Designing a nanobody against an Enterobacterales fimbrial protein

Fimbrial protein target: ALPSAGSTAAATKFTIKLINCPTTVTAASVKFDAESYLGDDSVIKLKQETGVATGVGIQITDDVNTIIPLFTASKTYPLKNGVENSLDFRARYIAKSDTVTTGPANGTAKFTINYN

Starting nanobody, numbered sequentially along the chain: QVQLVESGGGVVQPGRSLRLSCAASGSTSNIIIMGWYRQAPGKQRELVASILVADGTTNYADSVKGRFTISRDNSKNTMYLQMNSLKPEDTAVYYCYADVIEVTGDGYLDFYIYWGQGTQVTVSS

The two are predicted to dock like this:
């Protein structure tokens, strides 16, 4: 059975790799933009398609599990000059209803890198 | 793109075992979860088991806990489902799936699910 509202699946790590960073910057943050789940900016709404899972969305955190709301910059990550930098994030599915249905759970978000 | 190919299905008697395999190819470095769904005739597709690629965390449907074991061989991008103590209720088409997160150079984060073609498991006397 699927979890109740507020429940989360185990988070899965993903990485945004920065190549060719400007040599004058020392840090970066990331902002994620997507359609919110019913006005909750902490949860990405799934792509609407036939049979899509209901009552569930996608949540992004930084590498220390701090939730990154949509439209809001993450914490800053330090950058090293002259090398590829990896910014680690986590994503998880989160139940937003006590009644969750199974199905496709695709989604998308635009991200923007802010250099400091 | 990720391609998934299942194998290992068949017809077995109750109480016996089968081992399913799912080989992944293509852009496999972006796979974050692999797992199995099954679908019996006239029923909805249901989650059987999943495994998180990064740390091996597993999840099982209550109906298969203690009988089925999911595992993964990182070197081969192959996932396995060991199915012990099979029951007639386990009869279904078993589908491998993979959850993929893609980070594009265009500034998009995309979540996809890829499915295999399915392999039939039939448990009957």
């Amino acid at each position: 059975a699927l979890p109740s509202a507020g429940s989360t699946a185990a988070a899965t790590k993903f990485t945004i790799k920065l190549i060719n960073c400007p040599t004058t910057v020392t840090a970066a943050s990331v902002k994620f933009d997507a359609e919110s789940y019913l006005g909750d900016d902490s949860v990405i709404k799934l792509k609407q398609e036939t049979g899509v899972a209901t009552g569930v969305g996608i949540q992004i955190t930084d590498d220390v599990n701090t939730i990154i709301p949509l439209f809001t910059a993450s914490k800053t990550y330090p950058l090293k000059n002259g090398v590829e930098n990896s910014l680690d994030f986590r994503a998880r599915y989160i139940a937003k209803s006590d009644t969750v249905t199974t199905g496709p759970a695709n989604g998308t978000a635009k991200f923007t890198i802010n250099y400091n | 793109q990720v391609q998934l190919v299942e194998s290992g299905g068949g017809v077995v008697q109750p109480g016996r075992s089968l081992r399913l395999s799912c080989a992944a190819s293509g852009s496999t470095s972006n796979i974050i979860i692999m797992g199995w769904y099954r679908q019996a005739p006239g029923k909805q597709r249901e989650l059987v088991a999943s495994i998180l690629v990064a740390d091996g965390t597993t999840n099982y449907a209550d109906s298969v806990k203690g009988r089925f074991t999911i595992s993964r061989d990182n070197s081969k991008n192959t996932m396995y489902l060991q199915m012990n103590s099979l029951k007639p209720e386990d009869t279904a088409v078993y589908y491998c799936y993979a959850d993929v997160i893609e980070v594009t150079g265009d500034g998009y984060l995309d979540f996809y699910i890829y499915w295999g073609q399915g392999t039939q498991v039939t448990v009957s006397s």

Every structure and binding outcome here is a computational prediction, not a measurement.

1. The mutant containing F111→P and I113→F is predicted to bind more loosely than the starting design, our initial reference. In the reference's CDR3, F111 rests against target I58, A91 and G107 and hydrogen-bonds backbone to backbone with that glycine, while I113 contacts target A105 and N106. The mutant cannot be placed confidently. Proline lacks both the ring and the backbone NH, a plausible cause, but the replacements are not separated.

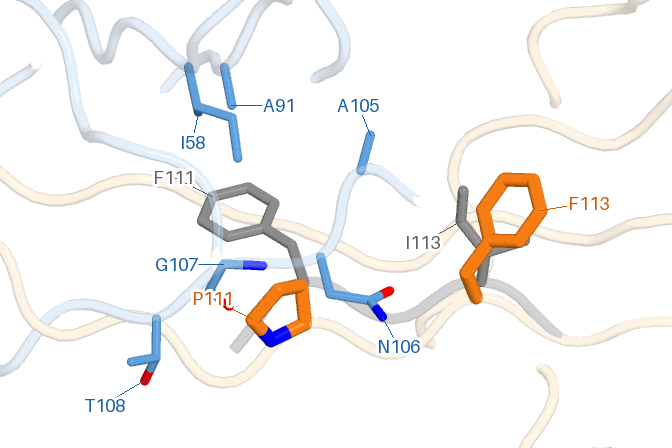
F111→P and I113→F overlaid on the earlier pose near target I58, A91 and A105, with old side chains gray, new ones orange and target residues blue. Each close-up shows one of several predicted models, with close polar atoms joined by dashes; a bond that most other predictions lack is treated as absent in the text.

2. With T104→G and D110→P in CDR3, predicted affinity is lower than the reference's. Binder T104 only grazes target F111, whereas D110 hydrogen-bonds to target T108. No reliable pose emerges. Proline removes the polar side chain and glycine adds flexibility, so either could be responsible.

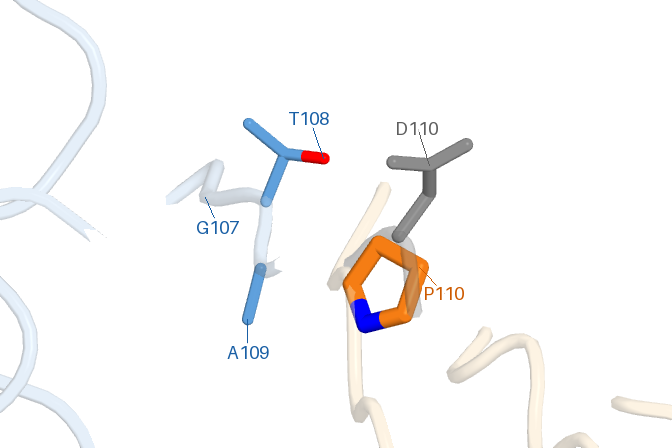
D110→P overlaid on the earlier pose, beside target G107, T108 and A109.

3. Engineered into the reference, I113→R roughly preserves predicted binding. The binder's backbone hydrogen bond to target N106 survives, and arginine trades isoleucine's contact with target A105 for a hydrogen bond to the target G103 backbone. The exchange seems about even, and the reference stays.

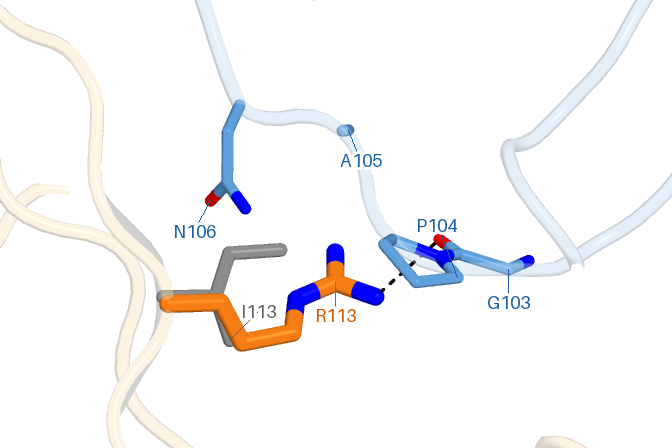
I113→R beside target G103, A105 and N106.

4. Pairing I32→L in CDR1 with L109→Y in CDR3 reduces predicted affinity. Binder I32 lies against target T12. Binder L109 meets target F14 and F32, and its backbone bonds to target T108 and A109. The mutant's placement is uncertain. Tyrosine may be too large or polar for that greasy spot, though I32→L could also contribute.

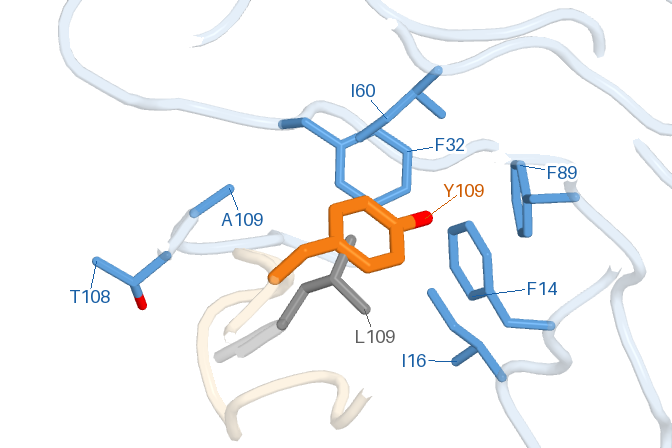
L109→Y overlaid on the earlier pose, near target F14, F32 and A109.

5. Predicted binding by the Y108→P mutant trails that of the reference. Binder Y108 lies against target K110, and the model finds no convincing complex with proline. Besides losing the ring, proline probably distorts a stretch of CDR3 that pairs with the target like an extra β-strand.

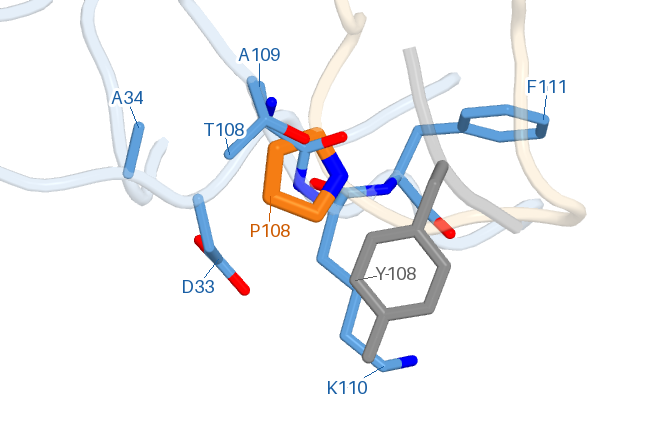
Y108→P overlaid on the earlier pose, near target A109, K110 and F111.

6. The G107→S, Y108→W mutant, set against the reference, is a weaker predicted binder. Binder G107 hydrogen-bonds to the backbone of target F111, next to Y108's contact with target K110. Both replacements add bulk, and the pose becomes unreliable, but this mutant alone cannot say which matters.

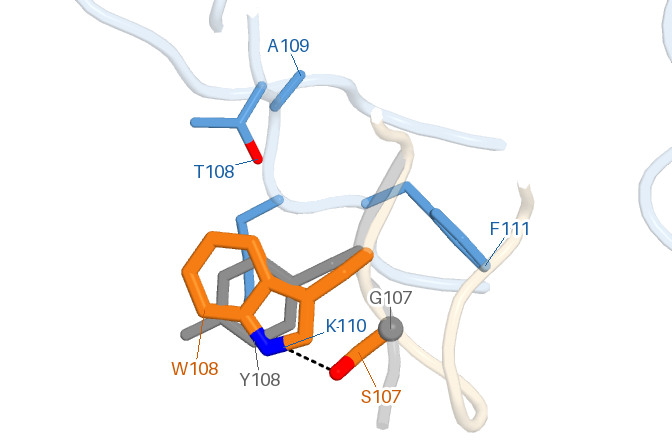
G107→S and Y108→W beside target K110 and F111.

7. The sequence containing G107→Y is predicted to bind more loosely. With no trustworthy pose, the binder's backbone bond to target F111 cannot be confirmed. Tyrosine may not fit, or the loop may need backbone angles that glycine adopts most easily.

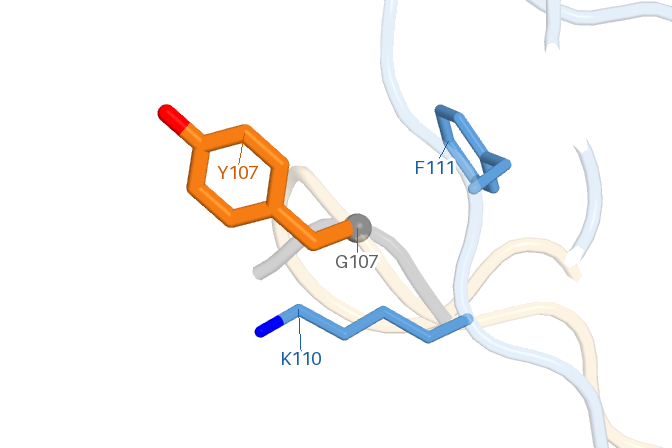
G107→Y beside target K110 and F111.

8. For F111→S, computed affinity falls below the reference's. Serine can still make backbone hydrogen bonds but cannot cover target I58, A91 and G107 as phenylalanine does, and the complex is no longer predicted confidently. This suggests that the binder's ring itself matters.

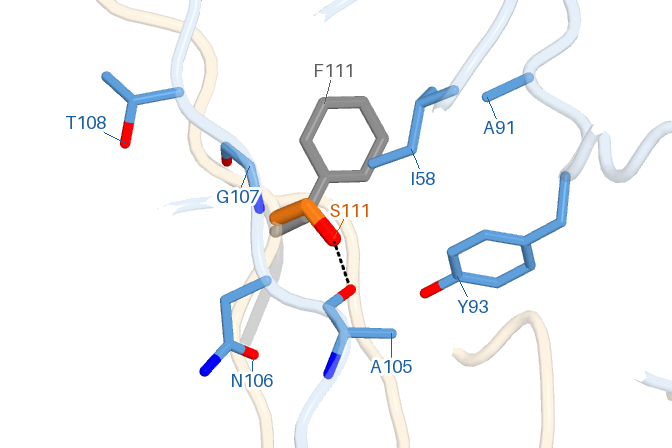
F111→S near target I58, A91 and G107.

9. Introduced alone, G107→S loosens predicted binding. Even this small side chain leaves the binder without a dependable pose where glycine bonded to target F111. Together with the tyrosine result, that points to a need for glycine. It could also account for mutant 6, leaving the effect of Y108→W unknown.

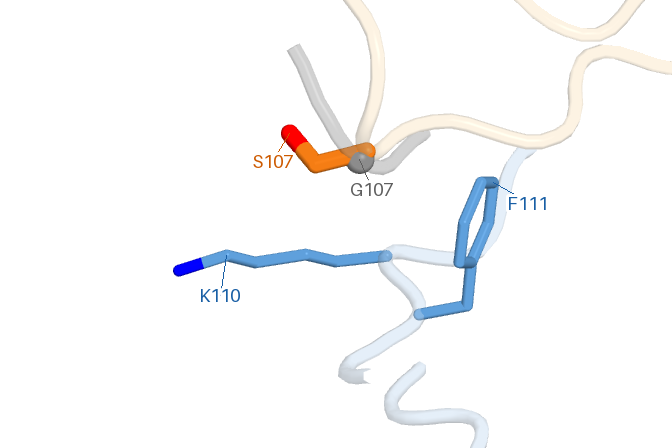
G107→S beside target K110 and F111.

10. Combining Y108→F and F111→Y is predicted to reduce affinity. One ring loses a hydroxyl beside target K110, the other gains one near target I58 and A91, and the resulting pose is doubtful. Burying a hydroxyl against nonpolar residues is costly, but neither replacement is isolated.

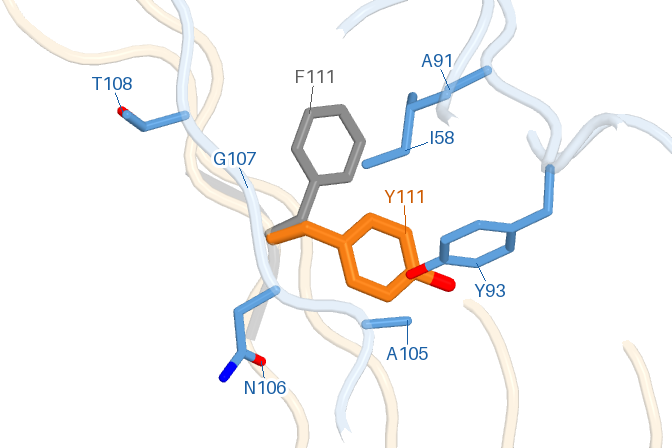
F111→Y overlaid on the earlier pose, near target I58, A91 and Y93.

11. Predicted binding by the L52→F, I113→R mutant far surpasses that of the reference. In CDR2, L52 only brushes target A10 and T12, while F52 settles against target A9. Binder R113 bonds to target G103 and N106 as in mutant 3. Since it was neutral there, the gain probably comes from the larger hydrophobic surface of F52, alone or in concert with arginine. This mutant becomes the reference.

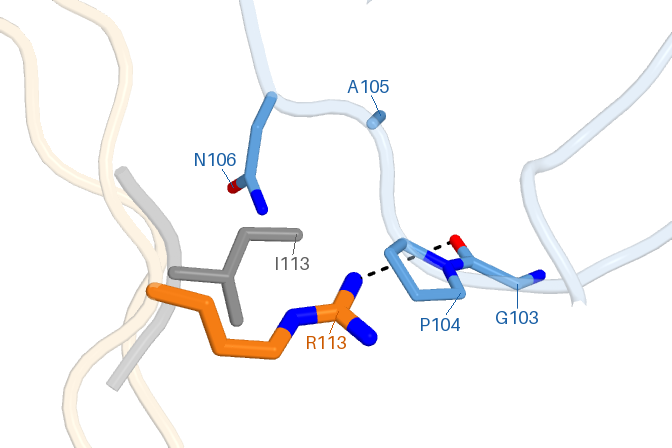
I113→R beside target G103, P104, A105 and N106.

12. The D106→G, L109→I mutant, set against the new reference, is a much weaker predicted binder. Binder D106 makes only slight contact with target K110, but L109 now nestles among target F14, F32 and I60. The mutant has no credible pose. Isoleucine branches closer to the backbone and may fit poorly, or the added glycine may slacken CDR3.

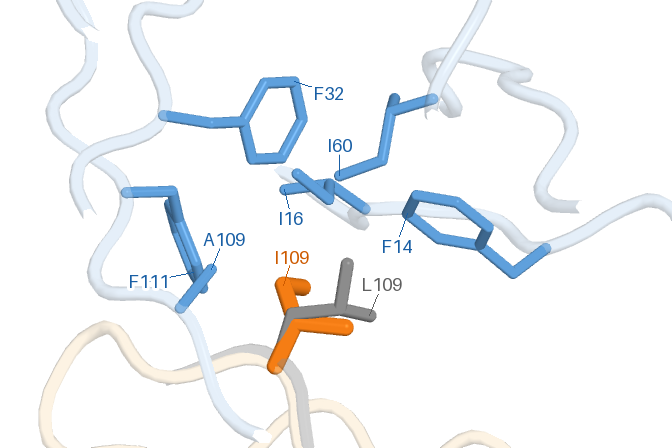
L109→I near target F14, F32 and I60.

13. The sequence containing I32→M is predicted to bind more tightly. In CDR1, both the reference's isoleucine and the methionine touch target T12 and Y93. The partners are unchanged, so a snugger fit by the flexible side chain is only a guess. M32 joins the reference.

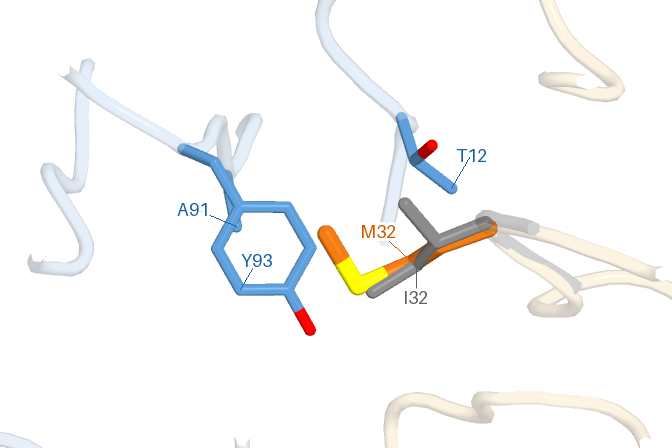
I32→M near target T12, A91 and Y93.

14. With Y112→I in CDR3, predicted affinity is much higher than the reference's. Both side chains hardly reach target N106, so the contacts do not explain the gain. Isoleucine's preference for extended backbones might steady this part of the loop. The replacement is carried forward.

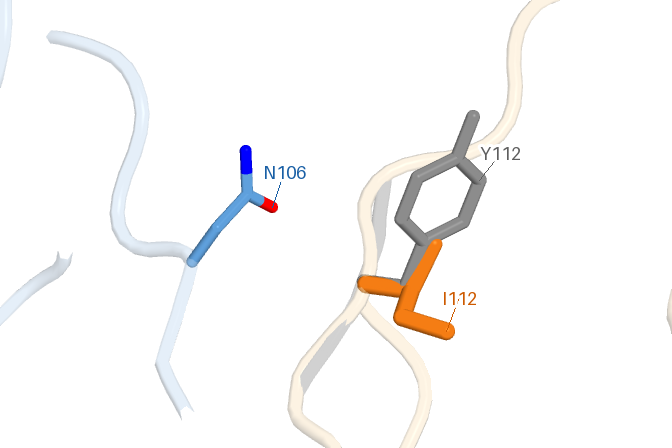
Y112→I beside target N106.

15. Engineered into the reference, I101→F greatly loosens predicted binding. The ring keeps this CDR3 position's contacts with target T12 and F14 and adds target K13, but binder V103 loses its contact with target I16. The extra bulk seems to push the neighbouring part of the loop away.

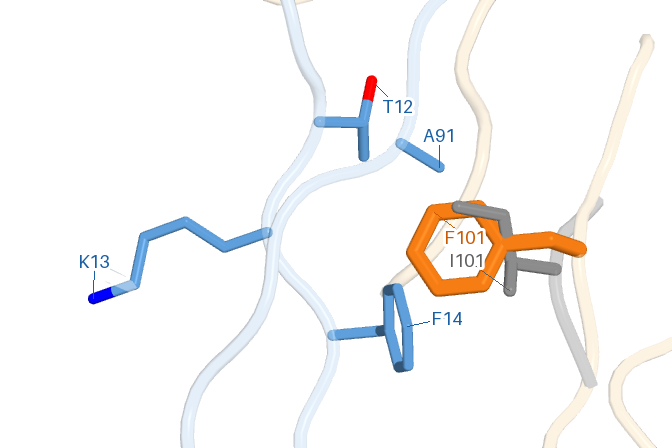
I101→F near target T12, K13 and F14.

16. Together, I31→L in CDR1 and D110→E in CDR3 are predicted to be about affinity-neutral. Binder position 31 still only skims target T12, and glutamate keeps the hydrogen bond to target T108. Binder N30 gains a contact with target F14 without evident benefit, and the reference stays.

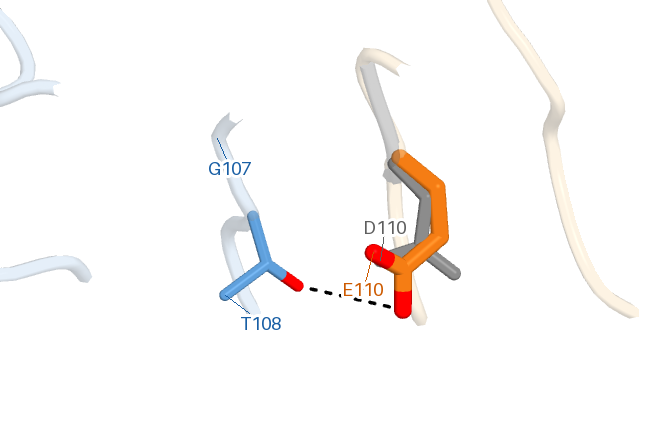
D110→E beside target G107 and T108.

The best design is mutant 14, which carries I32→M, L52→F, Y112→I and I113→R. Its interface is modelled with confidence, and its predicted binding is far better than the starting design's.

Final sequence: QVQLVESGGGVVQPGRSLRLSCAASGSTSNIMIMGWYRQAPGKQRELVASIFVADGTTNYADSVKGRFTISRDNSKNTMYLQMNSLKPEDTAVYYCYADVIEVTGDGYLDFIRYWGQGTQVTVSS

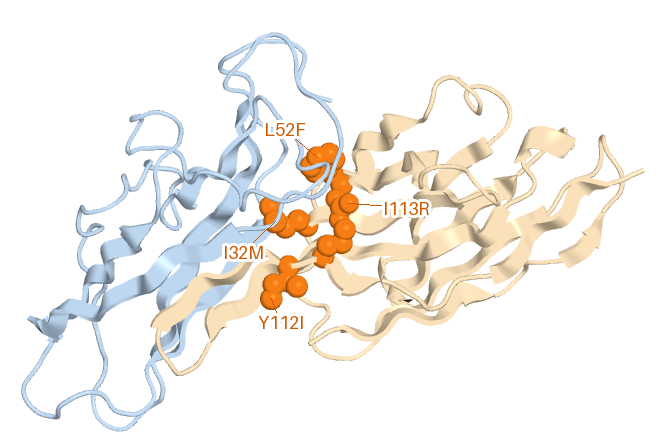
The final complex, with the target pale blue, the binder pale orange and side chains that differ from the start as orange spheres.

For this target, the predictions favor a CDR3 that runs alongside the target strand, with binder G107, L109 and F111 pairing backbones with target F111, A109 and G107 respectively. Keep glycine at binder 107, leucine at 109 for the hydrophobic patch of target F14, F32 and I60, and phenylalanine at 111 for target I58 and A91. Between them, binder Y108 covers target K110, and either aspartate or glutamate at 110 reaches target T108.

Around that core, the predictions favor compact aliphatic residues at binder 101 and 103, methionine at 32 against target T12 and Y93, phenylalanine at 52 against target A9, and isoleucine at 112. Binder 113 accepts isoleucine or arginine.

The things to avoid are a side chain at binder 107, proline at 108, a small polar residue at 111 and phenylalanine at 101. Proline at 110 or 111, tyrosine at 111, and tyrosine or isoleucine at 109 are also suspect, though each was tried only alongside another replacement.